# Substitutions in a helical minibinder against ParE

The binding site on ParE, a plasmid stabilization system protein from Brevundimonas, posed a problem of mixed chemistry. Leucine and phenylalanine side chains needed nonpolar cover, while nearby serines, charged groups and loop backbone needed polar partners or water. Nothing was tested at the bench: all structures and binding effects were computed.

Target sequence: MKVRLSAQARTDLLGHIAWLDDRSPSAADRAEAAIYLAIDLLTLFPLSGSSCADSTRQFPVRFGRDGYVLRYQVMPDHLLVRRIFHSRQERD

Starting binder sequence: MSKDELKEALKKFLKYSKILVETVKEDGDEMSLEEIKLYINAISGLGTDMLEIIEEAEEEEKAEQ

Predicted starting complex, target first:
């Protein structure tokens, strides 16, 4: 199963990584790796996230005290990552 | 799915399930109920998907007999 990030999800990711990179480049690298580990996992287990509105699902990513939540959609031939929220960010 | 692909899927399932369980175990006192629920749902969903993979493999073995 192929993976695609929406334009908004790419913006989300870059913002999170830039914030961390400004404080600790090594933390930024580890956060990015944790996010992609979860995305890769979802290509094998696409229905493991909790159901949300609009046929989307949510899946948690642990990273230190900071966490992220992947909002994604299972398409016929790919996994579409719609958003990447910080764990305490409003998600609607 | 090949036998090697099945072994790899099981390995990934076990590895990530451990991460989720350990997060709740170690940090659960600091997590909201909504956060805990998100993690429990993910653990449960991984199990459901892994079982479907296993069941499909079993049906393929029967079809080859």
């Amino acid at each position: 199963m192929k993976v695609r990030l929406s334009a908004q999800a790419r913006t989300d990711l870059l913002g999170h990584i830039a914030w961390l990179d400004d404080r600790s480049p090594s933390a930024a690298d580890r956060a990015e790796a944790a996010i992609y580990l979860a995305i890769d996992l979802l290509t094998l287990f696409p229905l493991s996230g909790s159901s949300c509105a609009d046929s989307t699902r949510q899946f948690p990513v642990r990273f230190g005290r900071d966490g992220y939540v992947l909002r994604y959609q299972v398409m016929p031939d790919h996994l579409l990552v719609r958003r990447i929220f910080h764990s305490r960010q409003e998600r609607d | 799915m090949s036998k090697d692909e099945l072994k790899e899927a099981l390995k990934k399932f076990l590895k990530y399930s451990k991460i989720l369980v350990e997060t709740v175990k170690e940090d659960g006192d600091e997590m909201s109920l909504e956060e805990i629920k998100l993690y429990i749902n993910a653990i449960s969903g991984l199990g459901t998907d892994m079982l479907e993979i296993i069941e499909e493999a079993e049906e393929e073995e029967k079809a080859e007999q």

The 65-residue binder met the site with two helices. On helix 1, K12, F13 and Y16 faced a largely hydrophobic patch, while T23 and D27 reached target R62. Helix 2 ran past the target's strands and the loop bearing its F45. Each variant was built on, and compared with, the best design so far, called the current lead. All substitutions were in the binder.

## A42Y

A42Y was predicted to impair binding severely. The alanine on helix 2 had nestled against target F59 and P60, whereas the variant had no reliable docking position. A tyrosine ring probably needed more room than this close approach allowed.

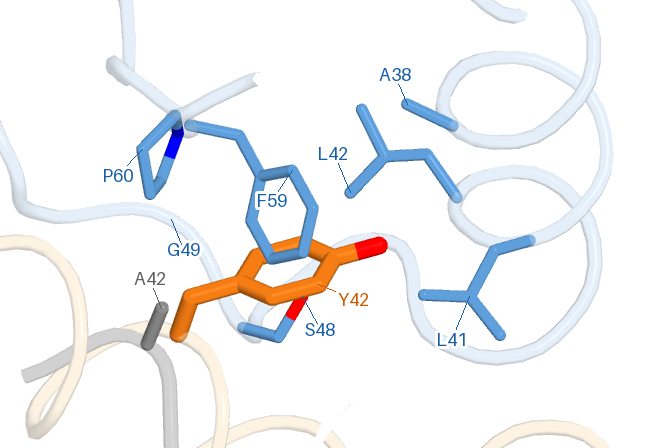
A42Y laid onto the earlier pose near target F59 and P60, with the old side chain gray, the new one orange and target residues blue. The close-ups each come from a single predicted structure, whose polar contacts are dashed; a bond that most other predictions lack is treated as absent in the text.

## V21A

With V21A, the modelled interface deteriorated sharply, and the binder's placement became uncertain. V21 on helix 1 had made no persistent target contact, so contacts did not explain the loss. The valine may have supported the binder's own fold.

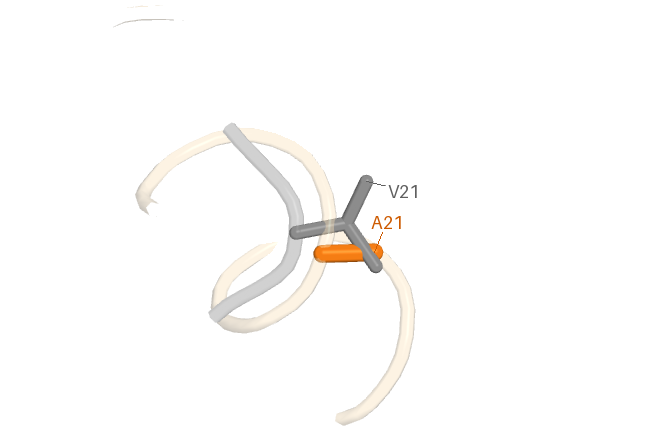
V21A, with no target residue close enough to draw.

## K15R, L38S and L46V

K15R, L38S and L46V were predicted to destabilize the complex greatly, leaving its geometry unresolved. K15 had lacked a stable partner, but on helix 2, L38 had covered target Q58, P60 and V69, and L46 had covered target L41, F45 and S48. Shortening both leucines plausibly removed needed nonpolar surface.

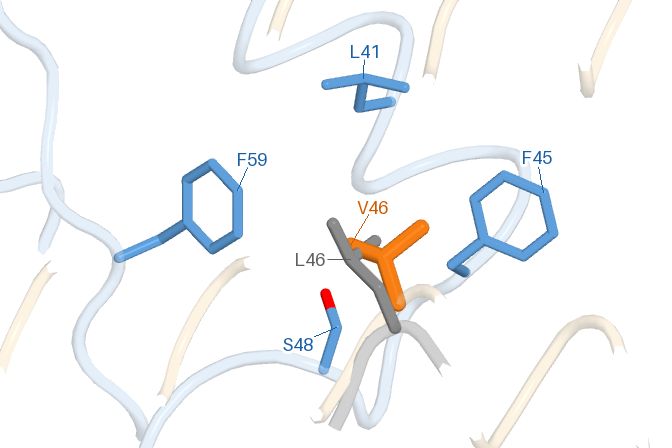
L46V beside target L41, F45, S48 and F59.

## K12R, Y39W and L46V

The variant carrying K12R, Y39W and L46V was predicted to bind far more weakly, with no dependable pose. K12 had formed a salt bridge with target D40 and touched target L44, while Y39 had rested on target P60. Arginine kept the charge and tryptophan the aromatic character, but both were bulkier. Although L46V recurred, its own effect was not isolated.

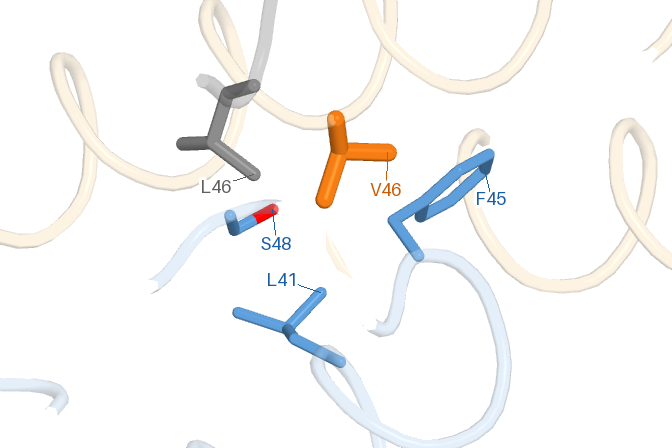
L46V near target L41, F45 and S48.

## L38K, G45P and D49S

Predicted binding was badly impaired by L38K, G45P and D49S, and no trustworthy complex emerged. Lysine brought charge to a largely nonpolar contact. Proline, replacing a glycine that grazed target S48, may have distorted helix 2. Serine perhaps fell short of the backbone of target L47 and S48, to which D49 had hydrogen-bonded.

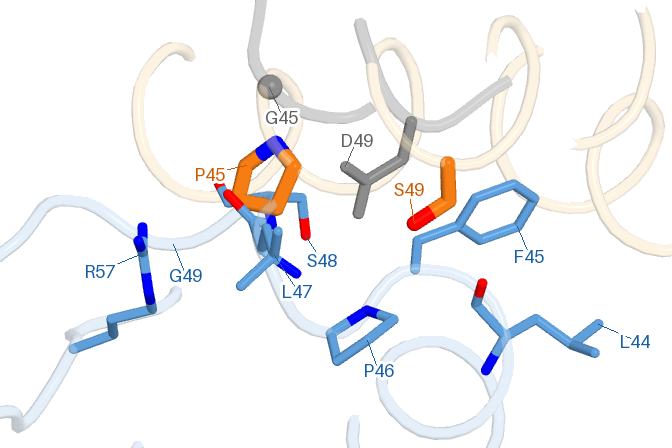
D49S and G45P laid onto the earlier pose near target F45, L47 and S48.

## K12W, L46E and D49Q

K12W, L46E and D49Q made the modelled interface deteriorate drastically. The binder could not be placed with confidence. Tryptophan could not retain the salt bridge to target D40, glutamate would have been costly to bury against target L41 and F45, and glutamine altered the group accepting backbone hydrogen bonds.

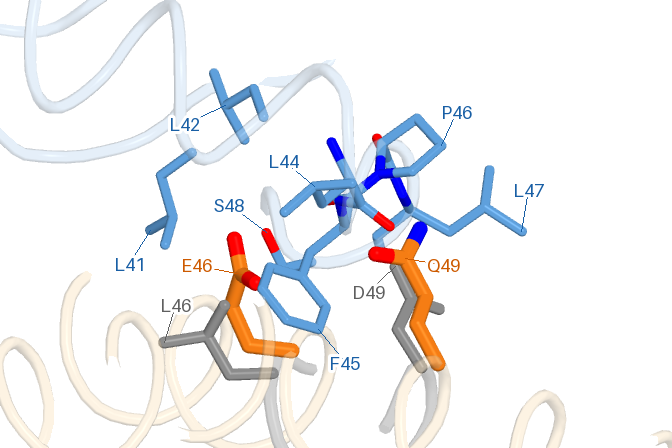
L46E and D49Q laid onto the earlier pose near target L41, F45, L47 and S48.

## K12F, F13M and Y16M

Together, K12F, F13M and Y16M were predicted to destabilize the complex severely, and its arrangement was uncertain. F13 had leaned on target F45, and Y16 had spanned target L37, A38, L41 and F59. Flexible methionines may have filled these spaces poorly, while phenylalanine removed the charge at binder position 12.

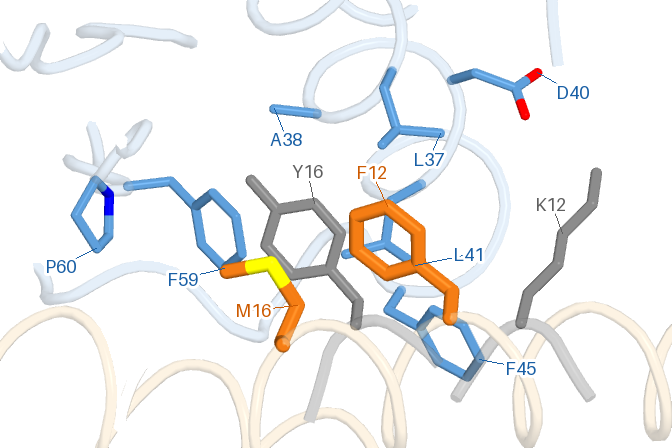
Y16M and K12F laid onto the earlier pose near target L37, D40, L41 and F59.

## Y16F, D27P and L46F

A variant with Y16F, D27P and L46F was predicted to bind much more weakly and had no convincing bound position. It lacked both the tyrosine hydroxyl and the carboxylate that had paired with target R62. Proline could also have disturbed helix 1, and a ring at binder position 46 might have crowded target F45.

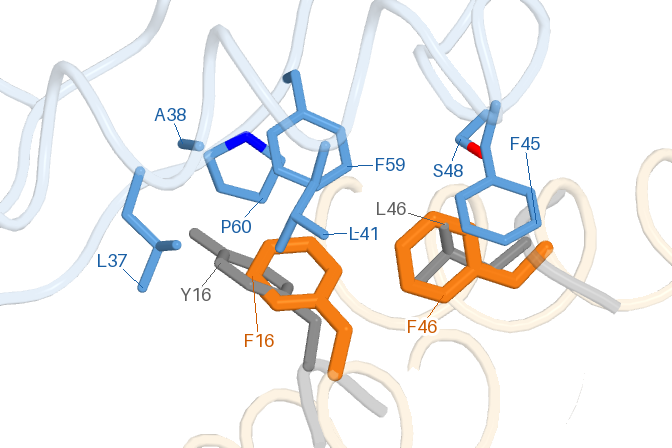
Y16F and L46F among target L37, L41, F45 and F59.

## E30L, E35D and A42Q

E30L, E35D and A42Q were predicted to impair binding heavily, leaving the docking in doubt. E30 had no regular target contact, and E35 had only brushed target S87. Crowding against target F59 and P60 seemed the likeliest cause, consistent with A42Y, though glutamine was not tried alone.

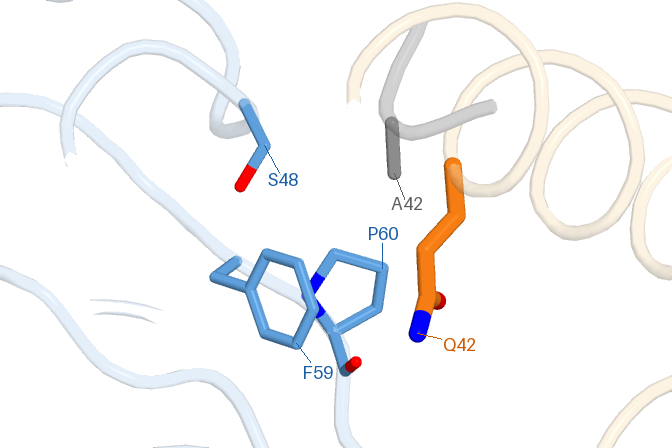
A42Q beside target S48, F59 and P60.

## Y16A

Y16A was predicted to destabilize the complex. Alanine still touched target L41 but lost target L37, A38 and F59, and binder L38 slipped off target V69. Binder E35 gained a salt bridge with target R62, and binder Y39 a hydrogen bond to that arginine's backbone. These polar gains apparently could not replace the ring's broad hydrophobic coverage.

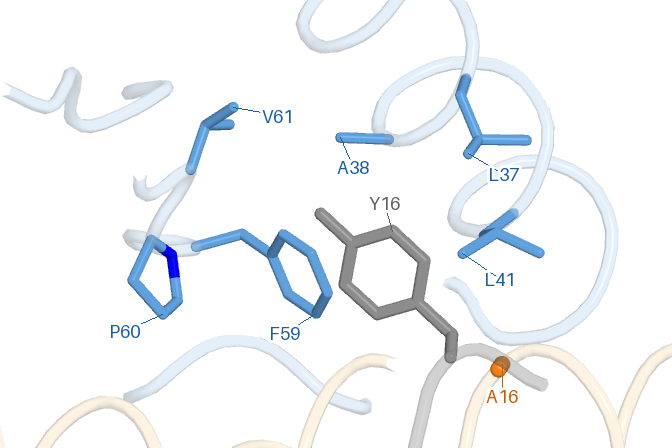
Y16A facing target L37, A38, L41 and F59.

## F13W, Y16R and L46R

The modelled interface deteriorated greatly with F13W, Y16R and L46R, and no pose could be trusted. Both arginines replaced residues that had covered target L41, probably forcing charge into a hydrophobic patch. Tryptophan also added bulk beside target F45.

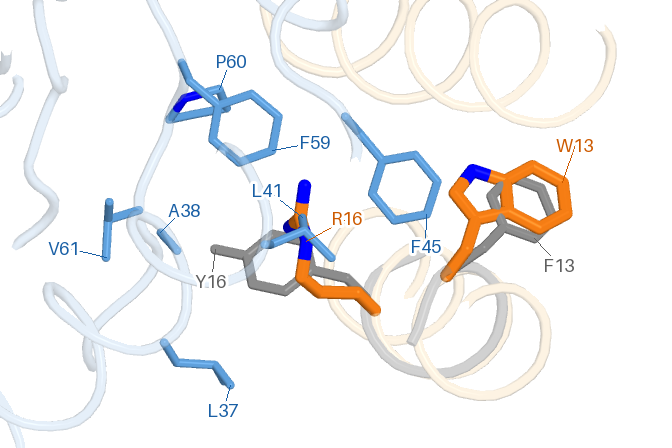
Y16R and F13W laid onto the earlier pose near target L37, L41, F45 and F59.

## F13N, E35S and G45L

F13N, E35S and G45L were predicted to impair binding profoundly, with the binder's position left unsettled. Asparagine removed the ring against target F45, and leucine may have been too large where glycine had skimmed target S48. Serine altered only a marginal contact with target S87.

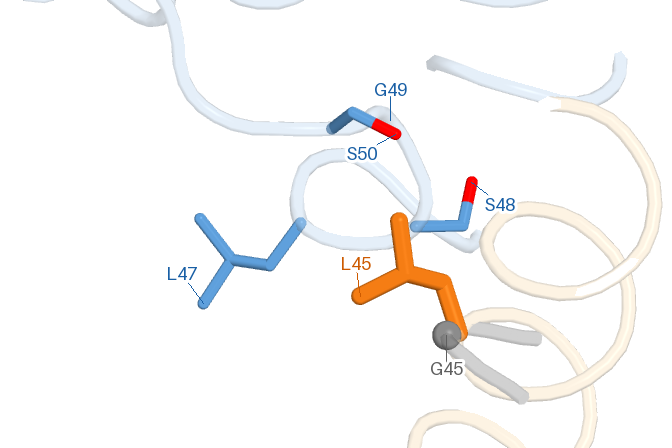
G45L laid onto the earlier pose near target L47, S48, G49 and S50.

## K7I, T23A and I40L

K7I, T23A and I40L were predicted to improve binding greatly, and this variant became the current lead. A23 touched target R62 as threonine had, while binder positions 7 and 40 made no lasting target contact before or after. Binder E30 gained a salt bridge with target R65. Alanine and leucine favor helices more than the β-branched residues they replaced, so the fold may have benefited, but no substitution could be credited individually.

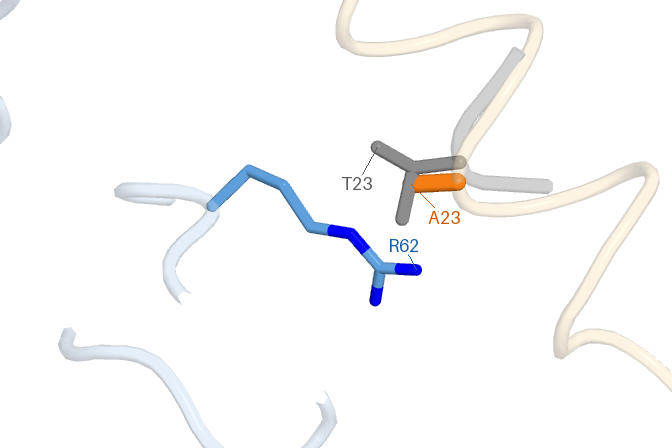
T23A beside target R62.

## I19V, L20D and L46M

Relative to the new lead, the I19V, L20D and L46M variant was predicted to bind far more weakly. Valine lost isoleucine's contact with target R62, and aspartate lost leucine's light touch on target F59 and P60. Methionine retained target L41, F45 and F59 but not S48.

Helix 1 seemed to shift: binder A9 met target F45 as F13 left it, K12 moved from target L44 to L37 and L41, and Y16 lost target L37. A charge at binder position 20, near nonpolar surface, may have contributed.

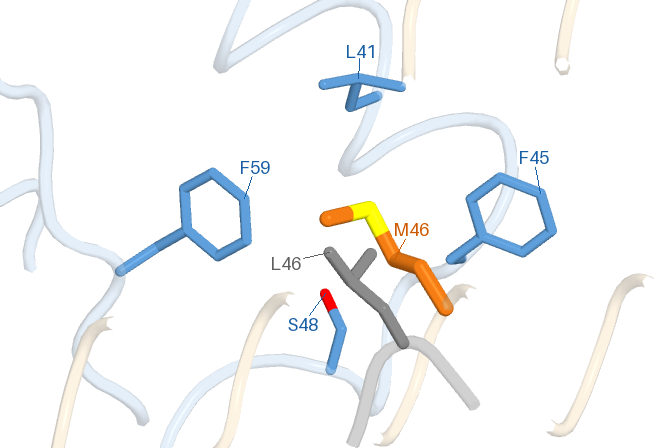
L46M among target L41, F45, S48 and F59.

## K12D, A23W and I53M

K12D, A23W and I53M were predicted to destabilize the complex markedly, and no credible docking remained. Aspartate shortened the side chain touching target L44 and risked repelling target D40. Tryptophan may have crowded target R62, while methionine reshaped a contact with target F45.

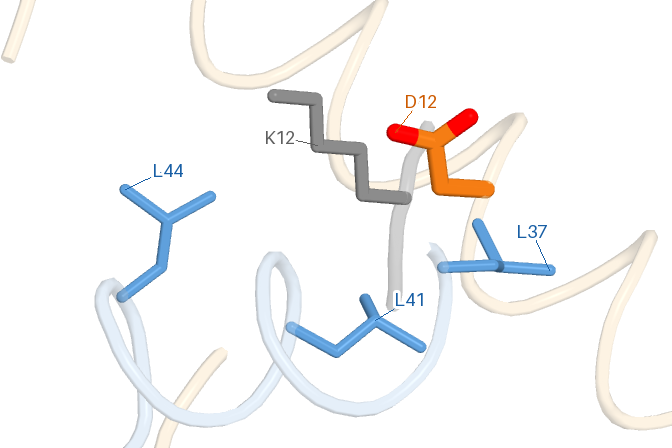
K12D near target L37, L41 and L44.

## L33S

L33S was predicted to improve binding, and the variant became the current lead. Neither leucine nor serine at this helix 2 position engaged the target steadily, so contacts offered no explanation. A small polar residue may have better suited the binder's own surface.

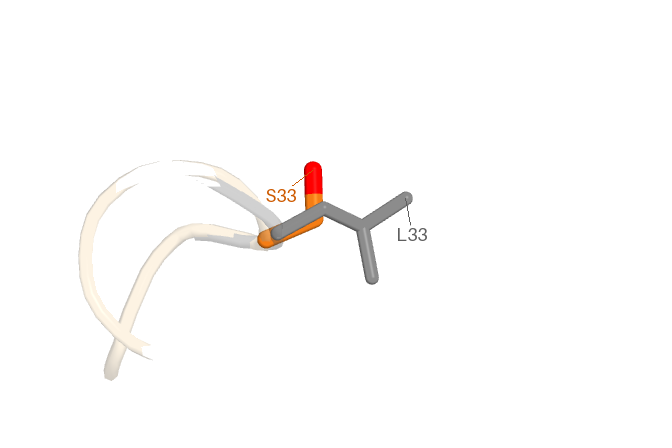
L33S, with no target residue near enough to show.

## The final design and its interface

The best design carried K7I, T23A, I40L and L33S. It had a confidently modelled interface and was predicted to bind far more tightly than the start.

Final binder sequence: MSKDELIEALKKFLKYSKILVEAVKEDGDEMSSEEIKLYLNAISGLGTDMLEIIEEAEEEEKAEQ

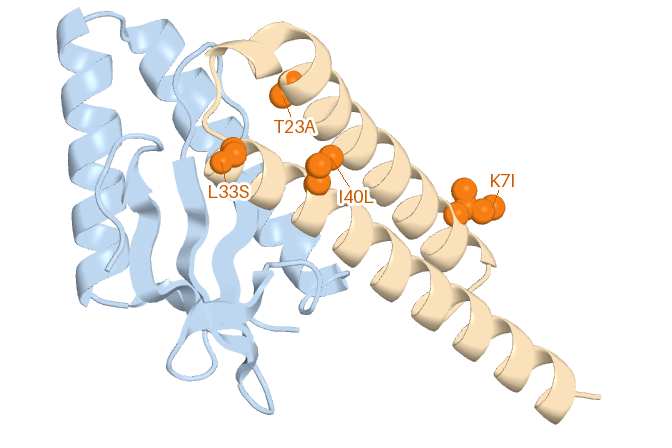
The final complex, with the target pale blue, the binder pale orange and side chains that differ from the start as orange spheres.

The predictions favored a well-fitted hydrophobic center. A large aromatic at binder position 16 covered target L37, A38, L41 and F59, with the tyrosine also hydrogen-bonding to the backbone of target P60. Binder F13, L46, M50 and I53 surrounded target F45, while binder L38, Y39 and a small A42 met target P60.

Polar groups bordered this center: binder D27 paired with target R62, N41 hydrogen-bonded to target S50, and D49 bound the backbone of target L47. Binder K12 rested on target L44, and I19 and A23 on target R62.

The clearest things to avoid, each tried alone, were a large ring at binder position 42 and alanine at 16 or 21. Combined substitutions also argued, less directly, against buried charges, helical prolines, bulk at binder position 45 and replacing L46. The predicted gains came from keeping the central contacts and changing residues at or beyond the interface's edge.